# Swaps in a nanobody directed at an antibiotic biosynthesis monooxygenase

The nanobody covered a patch where helices lie beside a strand on its target, an antibiotic biosynthesis monooxygenase from Stappiaceae. Structures and binding outcomes alike came from computation, and none was checked by experiment.

Target sequence: MTTPCLELVVFKVKDRARARIARRAAQDVVRNYEGFLSWSAYEACDDAGLFADVVMWRDLATAKAAGQKVISDPGFKAIMAEIDGLVSMAHYTADRMVEAETSAAA

Starting nanobody: EVQLVESGGGLVQPGGSLTLSCAASGFPILFLDMAWYRQAPGKKRELVAGVGVLGSTNYMDSVKGRFTISRDNAKNSVYLQMNSLRAEDTAVYYCAAKVPYASDHYYWGQGTLVTVSS

Co-folded model of the target and the binder:
């Protein structure tokens, strides 16, 4: 039984337009990695050039292996070149999810 | 590939100071946890100091307050400021790098010798 792993990377980029293009190219490559489940790409609402990536992996082991693989993957070079600083870079497992209450009529 | 080259080692008297430098090439250290290790003759290599991608630092107990690790991502370099040196600090010092959350695989430099002797 595996425990899904959330990878959260929050980072600043040099140029938003170039970073968007580079990020999409990185997504196209990384989506084929062993254990990849999803990559949700976000931009901060109130801080231009601040990006957040939420990547889901089958487990921590596959997430860590992917981190090593991207070092030598040409498809990841462009996004690495656009990153100007890292704010967060860590792995998480779920604790508890709470959703908005649905009315009894629902 | 990541290549690491250390410099700044040498002979120093007890109580003296040295600054070690590690120049990285082939990959930006912005994405790597960086560390200094040391190995004295006949001993196992031991972690001296580390600095994470977000700037957090850690030190072995015997060097706390005497050694300071720092990183300069723009110059792709890592430094170890060593103060109040003691004879037991004599060792070959190695720069090391790894992916922050990946395996235990490290990239290593060839080392620089520090000798603390009167």
């Amino acid at each position: 039984m595996t425990t899904p792993c959330l990878e959260l990377v929050v980072f600043k980029v040099k140029d938003r337009a170039r970073a968007r293009i580079a990020r999409r190219a990185a997504q196209d490559v990384v989506r084929n990695y062993e254990g990849f489940l999803s990559w949700s790409a976000y931009e901060a609402c109130d801080d231009a050039g601040l990006f957040a990536d939420v990547v889901m992996w089958r487990d921590l082991a596959t997430a860590k292996a992917a981190g090593q693989k991207v070092i030598s993957d040409p498809g990841f070079k462009a996004i690495m070149a656009e990153i100007d600083g890292l704010v967060s870079m860590a792995h998480y497992t779920a604790d508890r999810m709470v959703e908005a209450e649905t009315s009894a009529a629902a | 590939e990541v290549q690491l080259v250390e410099s700044g080692g040498g002979l120093v008297q007890p109580g003296g100071s040295l600054t070690l430098s590690c120049a990285a090439s082939g990959f930006p250290i912005l994405f790597l946890d960086m560390a200094w290790y040391r190995q004295a003759p006949g001993k196992k290599r031991e972690l001296v100091a580390g600095v994470g991608v977000l700037g957090s630092t850690n030190y072995m107990d015997s060097v706390k307050g005497r050694f300071t690790i720092s990183r300069d991502n723009a110059k792709n370099s890592v430094y170890l400021q060593m103060n109040s040196l003691r004879a037991e600090d004599t060792a070959v010092y190695y720069c090391a790098a790894k992916v922050p959350y990946a395996s235990d695989h490290y990239y290593w430099g060839q080392g620089t010798l520090v000798t603390v002797s009167s």

Numbering is sequential along each chain and follows no antibody scheme. Initially, binder CDR1 met target I71, M80, I83 and G85, and CDR2 lay along the strand at L86 to S88. CDR3 bridged the target's helical K64, G67, Q68 and I71 and its strand residues M89 and H91. Each step applied swaps to the template, the best design so far, and was judged against it.

## Step 1: F31M, V99E and S103G

Binder F31 in CDR1 rested on target M80 and I83. In CDR3, V99 met target G67, Q68 and I71, while S103 had no steady partner. Together the swaps were predicted to be tolerated, with no gain, and the template stayed. The variant could not be placed reliably, so this was weak evidence that a charge suits position 99.

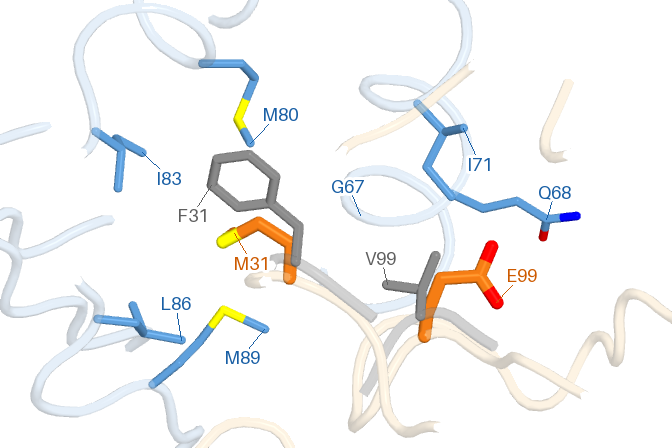
F31M and V99E near target G67, Q68, I71, M80 and I83, with old side chains gray, new ones orange and target residues blue. These views use one predicted model apiece and draw its polar contacts as dashes; the description keeps to bonds found in a majority of the models.

## Step 2: F27K and V99S

Binder F27 in CDR1 touched target I71 and M80, sharing I71 with binder V99. Predicted binding was reduced, and no dependable pose emerged. Putting charged and polar groups in place of two nonpolar side chains probably left I71 less well covered, though neither swap was tested alone.

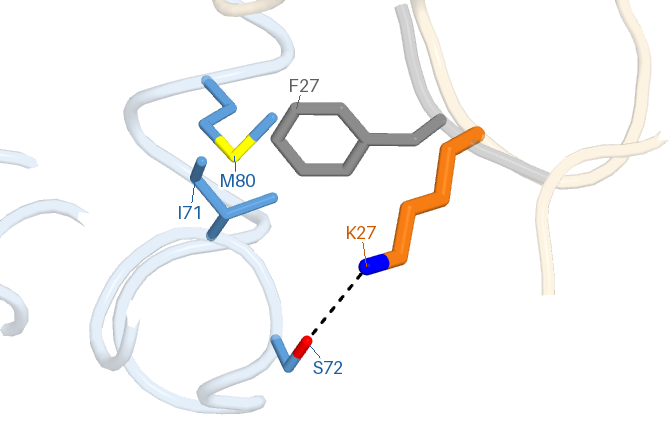
F27K beside target I71, S72 and M80.

## Step 3: L54V and Y101F

Binder L54 in CDR2 lay on target L86, V87 and S88, and Y101 in CDR3 on target K64, M89 and H91. The pair was predicted to be advantageous and entered the template. Both new residues kept the same partners, while binder P100 lost its contact with target M89. Compact valine may fit the strand better, or the ring may sit more comfortably without a hydroxyl; the contributions could not be separated.

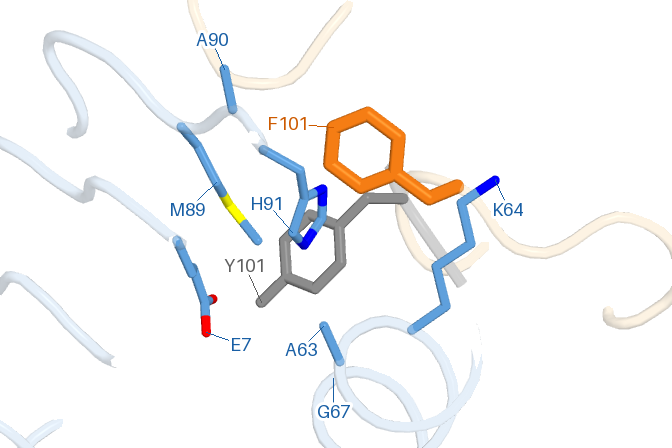
Y101F among target residues including K64, M89 and H91.

## Step 4: V54T, V99W and F101Y

In the new template, binder V54 touched target L86 to S88, V99 touched Q68 and I71, and F101 touched K64, M89 and H91. The swaps were computed to be strongly unfavorable, and the binder's placement was uncertain. Tryptophan may have crowded the helix, and the added hydroxyls may have been costly to bury.

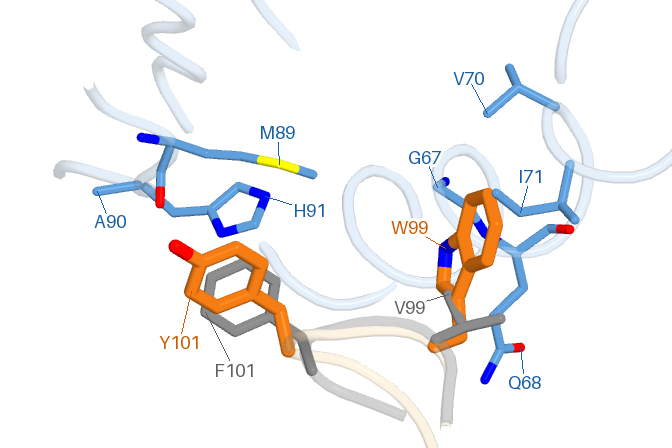
F101Y and V99W, overlaid on the earlier pose, near target Q68, I71, M89 and H91.

## Step 5: L30G, F31W and V99I

Binder L30 in CDR1 leaned on target I83, F31 on M80 and I83, and V99 on Q68 and I71. The variant was a far poorer predicted binder, without a trustworthy pose. Glycine removes a side chain and loosens the backbone, while the other swaps add bulk, and either change could have spoiled the fit.

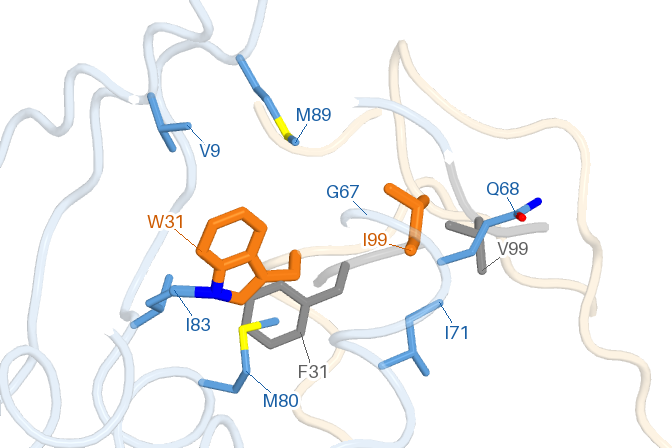
F31W and V99I with target Q68, I71, M80 and I83 among the residues drawn.

## Step 6: V53W and V99T

Binder V53 in CDR2 sat against target L86, and V99 against Q68 and I71. This pair was predicted to be very harmful. No reliable complex was obtained. Tryptophan may have been too large beside the strand, and threonine, though shaped like valine, would bring a hydroxyl toward nonpolar I71.

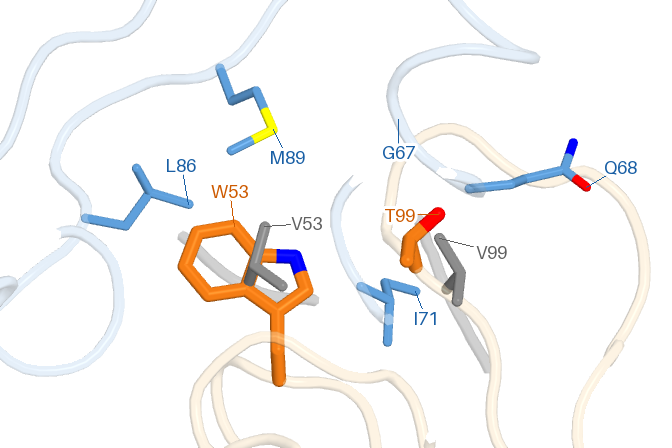
V99T and V53W near target G67, Q68, I71, L86 and M89.

## Step 7: A102S, H105Y and Y106P

In binder CDR3, A102 and H105 only grazed target Q68, and Y106 made no lasting contact. Predicted binding was improved, and all three swaps were carried forward. Binder S102 still just brushed Q68, while Y105 and P106 had no steady partners, so the contacts did not explain the gain. Proline restricts the backbone and might have steadied the loop, but it was not tested separately.

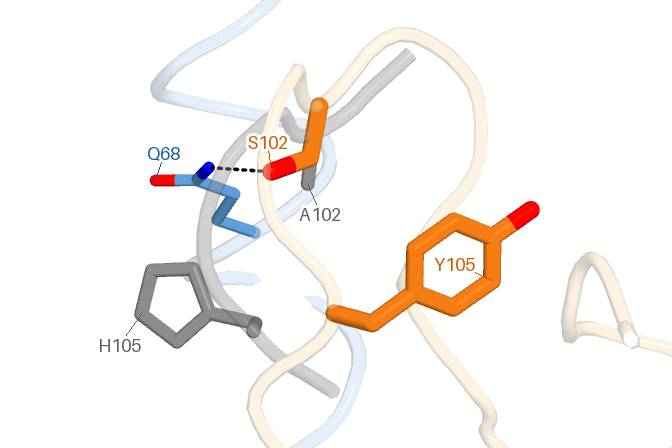
A102S and H105Y beside target Q68.

## Step 8: L30D and F31E

Binder L30 and F31 both contacted target I83, with F31 also reaching M80. Making them acidic was predicted to be severely damaging, and the variant had no well-defined pose. Carboxylates are costly to strip of water, and these nonpolar target side chains probably offered nothing in return.

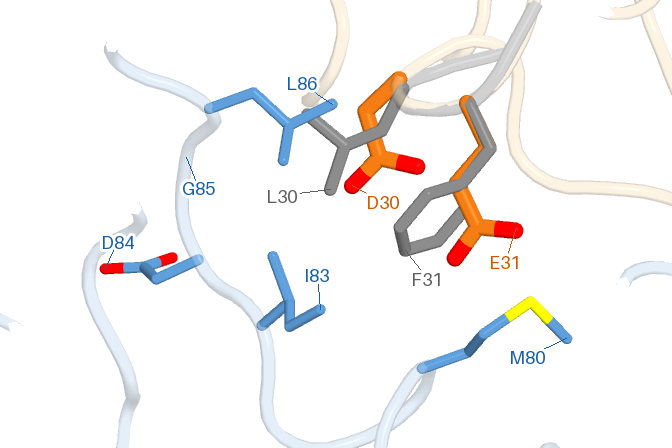
F31E and L30D, overlaid on the earlier pose, near target M80 and I83 to L86.

## Step 9: L30W

Binder L30 had target I83, a loop residue, as its partner. With tryptophan there, predicted binding was greatly reduced. Yet W30 touched target M80, I83 and L86 and formed a hydrogen bond to the M80 backbone. Binder F31 meanwhile left I83 and picked up target G67, V70 and M89. The large ring apparently displaced its neighbor, suggesting that added contacts can come at the expense of a better arrangement.

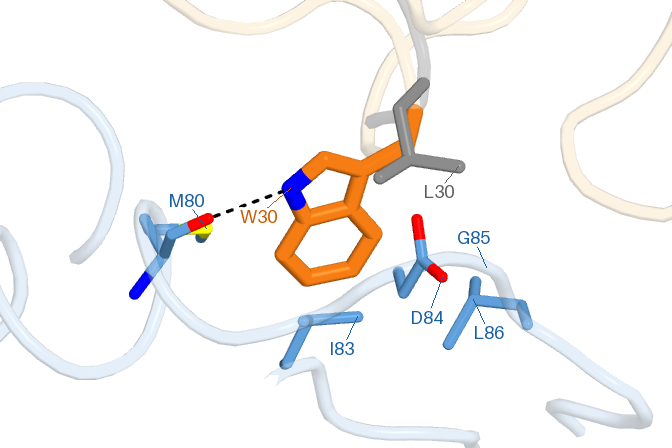
L30W beside target M80 and I83 to L86.

## Step 10: F31L, V54F and F101M

These swaps spanned all three binder loops: F31 met target M80 and I83, V54 met L86 to S88, and F101 met K64, M89 and H91. The combination was computed to be highly unfavorable and could not be positioned with confidence. All the new residues were nonpolar, which suggested that shape mattered as well as hydrophobicity.

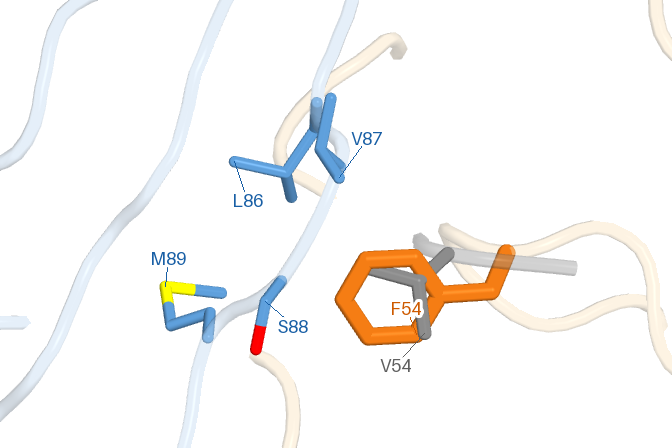
V54F along target L86, V87, S88 and M89.

## Step 11: V99H

Binder V99 lay against Q68 and I71 on a target helix. Histidine made the design a much poorer predicted binder. H99 retained I71 but lost Q68, so the larger, more polar ring probably could not settle against the helix as valine had.

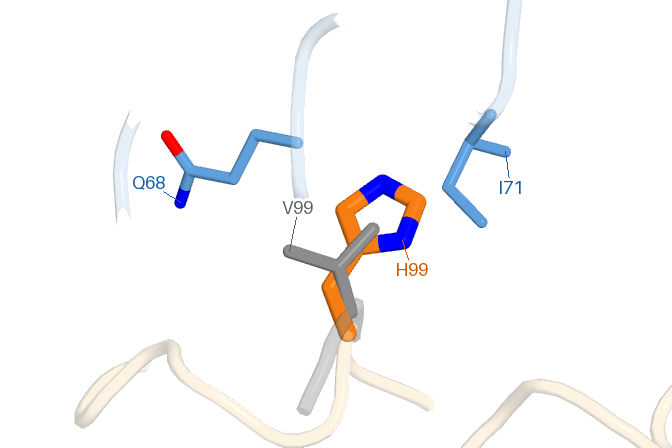
V99H next to target Q68 and I71.

## Step 12: V53I

Binder V53, which contacted target L86, was lengthened by one carbon. The swap was predicted to be very damaging. I53 kept L86 and reached target M89, and binder F31 also gained L86. These contacts did not account for the loss, although a tight space may have forced the loops to adjust.

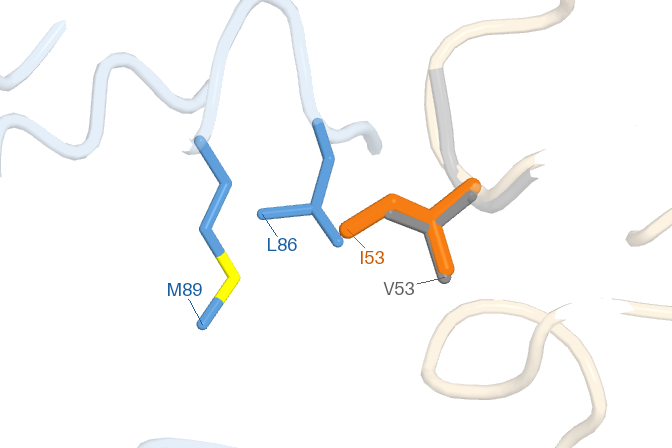
V53I next to target L86 and M89.

## Step 13: L30F and Y107E

Binder L30 rested on target I83, whereas Y107 in CDR3 had no consistent target contact. Predicted binding fell sharply, and the pose was unresolved. A ring at position 30 may have caused crowding, as inferred for tryptophan, but the new charge at 107 could also have disturbed CDR3.

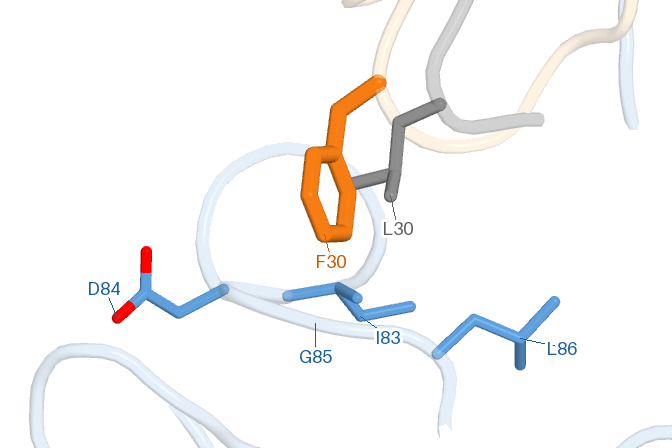
L30F near target I83, D84, G85 and L86.

## Step 14: G52D

Binder G52, just before the two CDR2 valines, had no steady contact with the target. Aspartate was predicted to be helpful and joined the template. D52 had no steady target partner either, leaving the gain unexplained by direct contact. Replacing flexible glycine may have helped hold binder V53 and V54 against the strand.

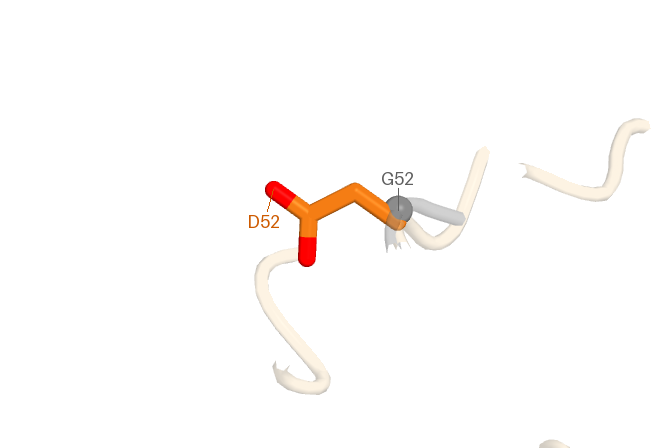
G52D, with no target residue close enough to be drawn.

## Step 15: L30I, F31L and T57K

Binder L30 now touched target I83, D84 and G85, and F31 touched M80 and I83; T57 in CDR2 lacked a regular partner. The swaps were computed to be markedly unfavorable. I30 lost target G85, L31 exchanged target I83 for L86, and K57 found no lasting contact. A poorer CDR1 fit around I83 was a plausible cause, though the lysine could not be excluded.

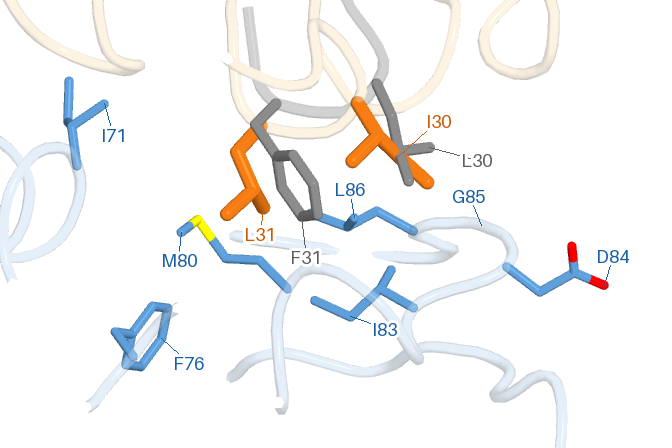
L30I and F31L among target residues including M80 and I83 to L86.

## Step 16: V54L and V99A

Binder V54 covered target L86, V87 and S88, and V99 covered Q68 and I71. The pair was predicted to be harmful and was not kept. L54 lost target V87, and A99 lost I71. Elsewhere, binder L32 reached target I71, P100 regained M89, and S102 formed a hydrogen bond to Q68. These additions apparently did not make up for the fit of the two valines.

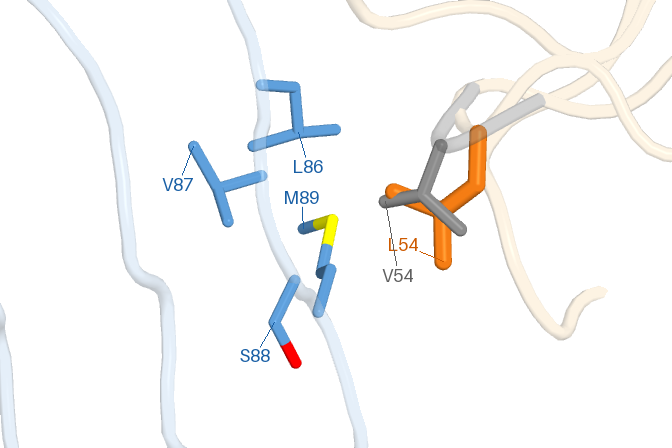
V54L along target L86, V87, S88 and M89.

## The resulting design

The best design came from step 14 and carried G52D, L54V, Y101F, A102S, H105Y and Y106P. It was a far better predicted binder than the starting nanobody, with a confidently modelled interface.

Final sequence: EVQLVESGGGLVQPGGSLTLSCAASGFPILFLDMAWYRQAPGKKRELVAGVDVVGSTNYMDSVKGRFTISRDNAKNSVYLQMNSLRAEDTAVYYCAAKVPFSSDYPYWGQGTLVTVSS

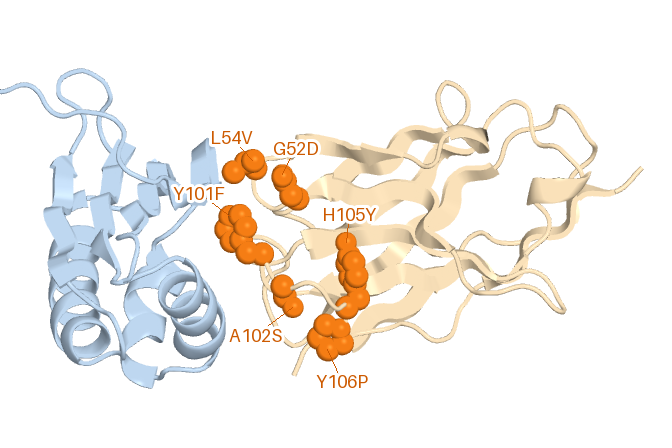
The final complex, with the target pale blue, the binder pale orange and side chains that differ from the start as orange spheres.

The predictions favored nonpolar side chains of closely matched size. In binder CDR1, aromatic F27 and F31 covered target I71, M80 and I83, with L30 beside I83 to G85. In CDR2, small branched valines at 53 and 54 suited the target strand from L86 to S88. In CDR3, V99 fitted target Q68 and I71, and the F101 ring met K64, M89 and H91. Gains also came from binder positions with little or no target contact, namely 52 and the group of 102, 105 and 106, possibly through loop shape.

The clearest swaps to avoid, each tested alone, were L30W, V53I and V99H, all of which enlarged a contacting residue. Combined swaps also argued, less directly, against charges at binder positions 27, 30 and 31. No variant that replaced L30, F31 or V99 improved predicted binding, so the predictions favored preserving their fit over adding bulk or extra contacts.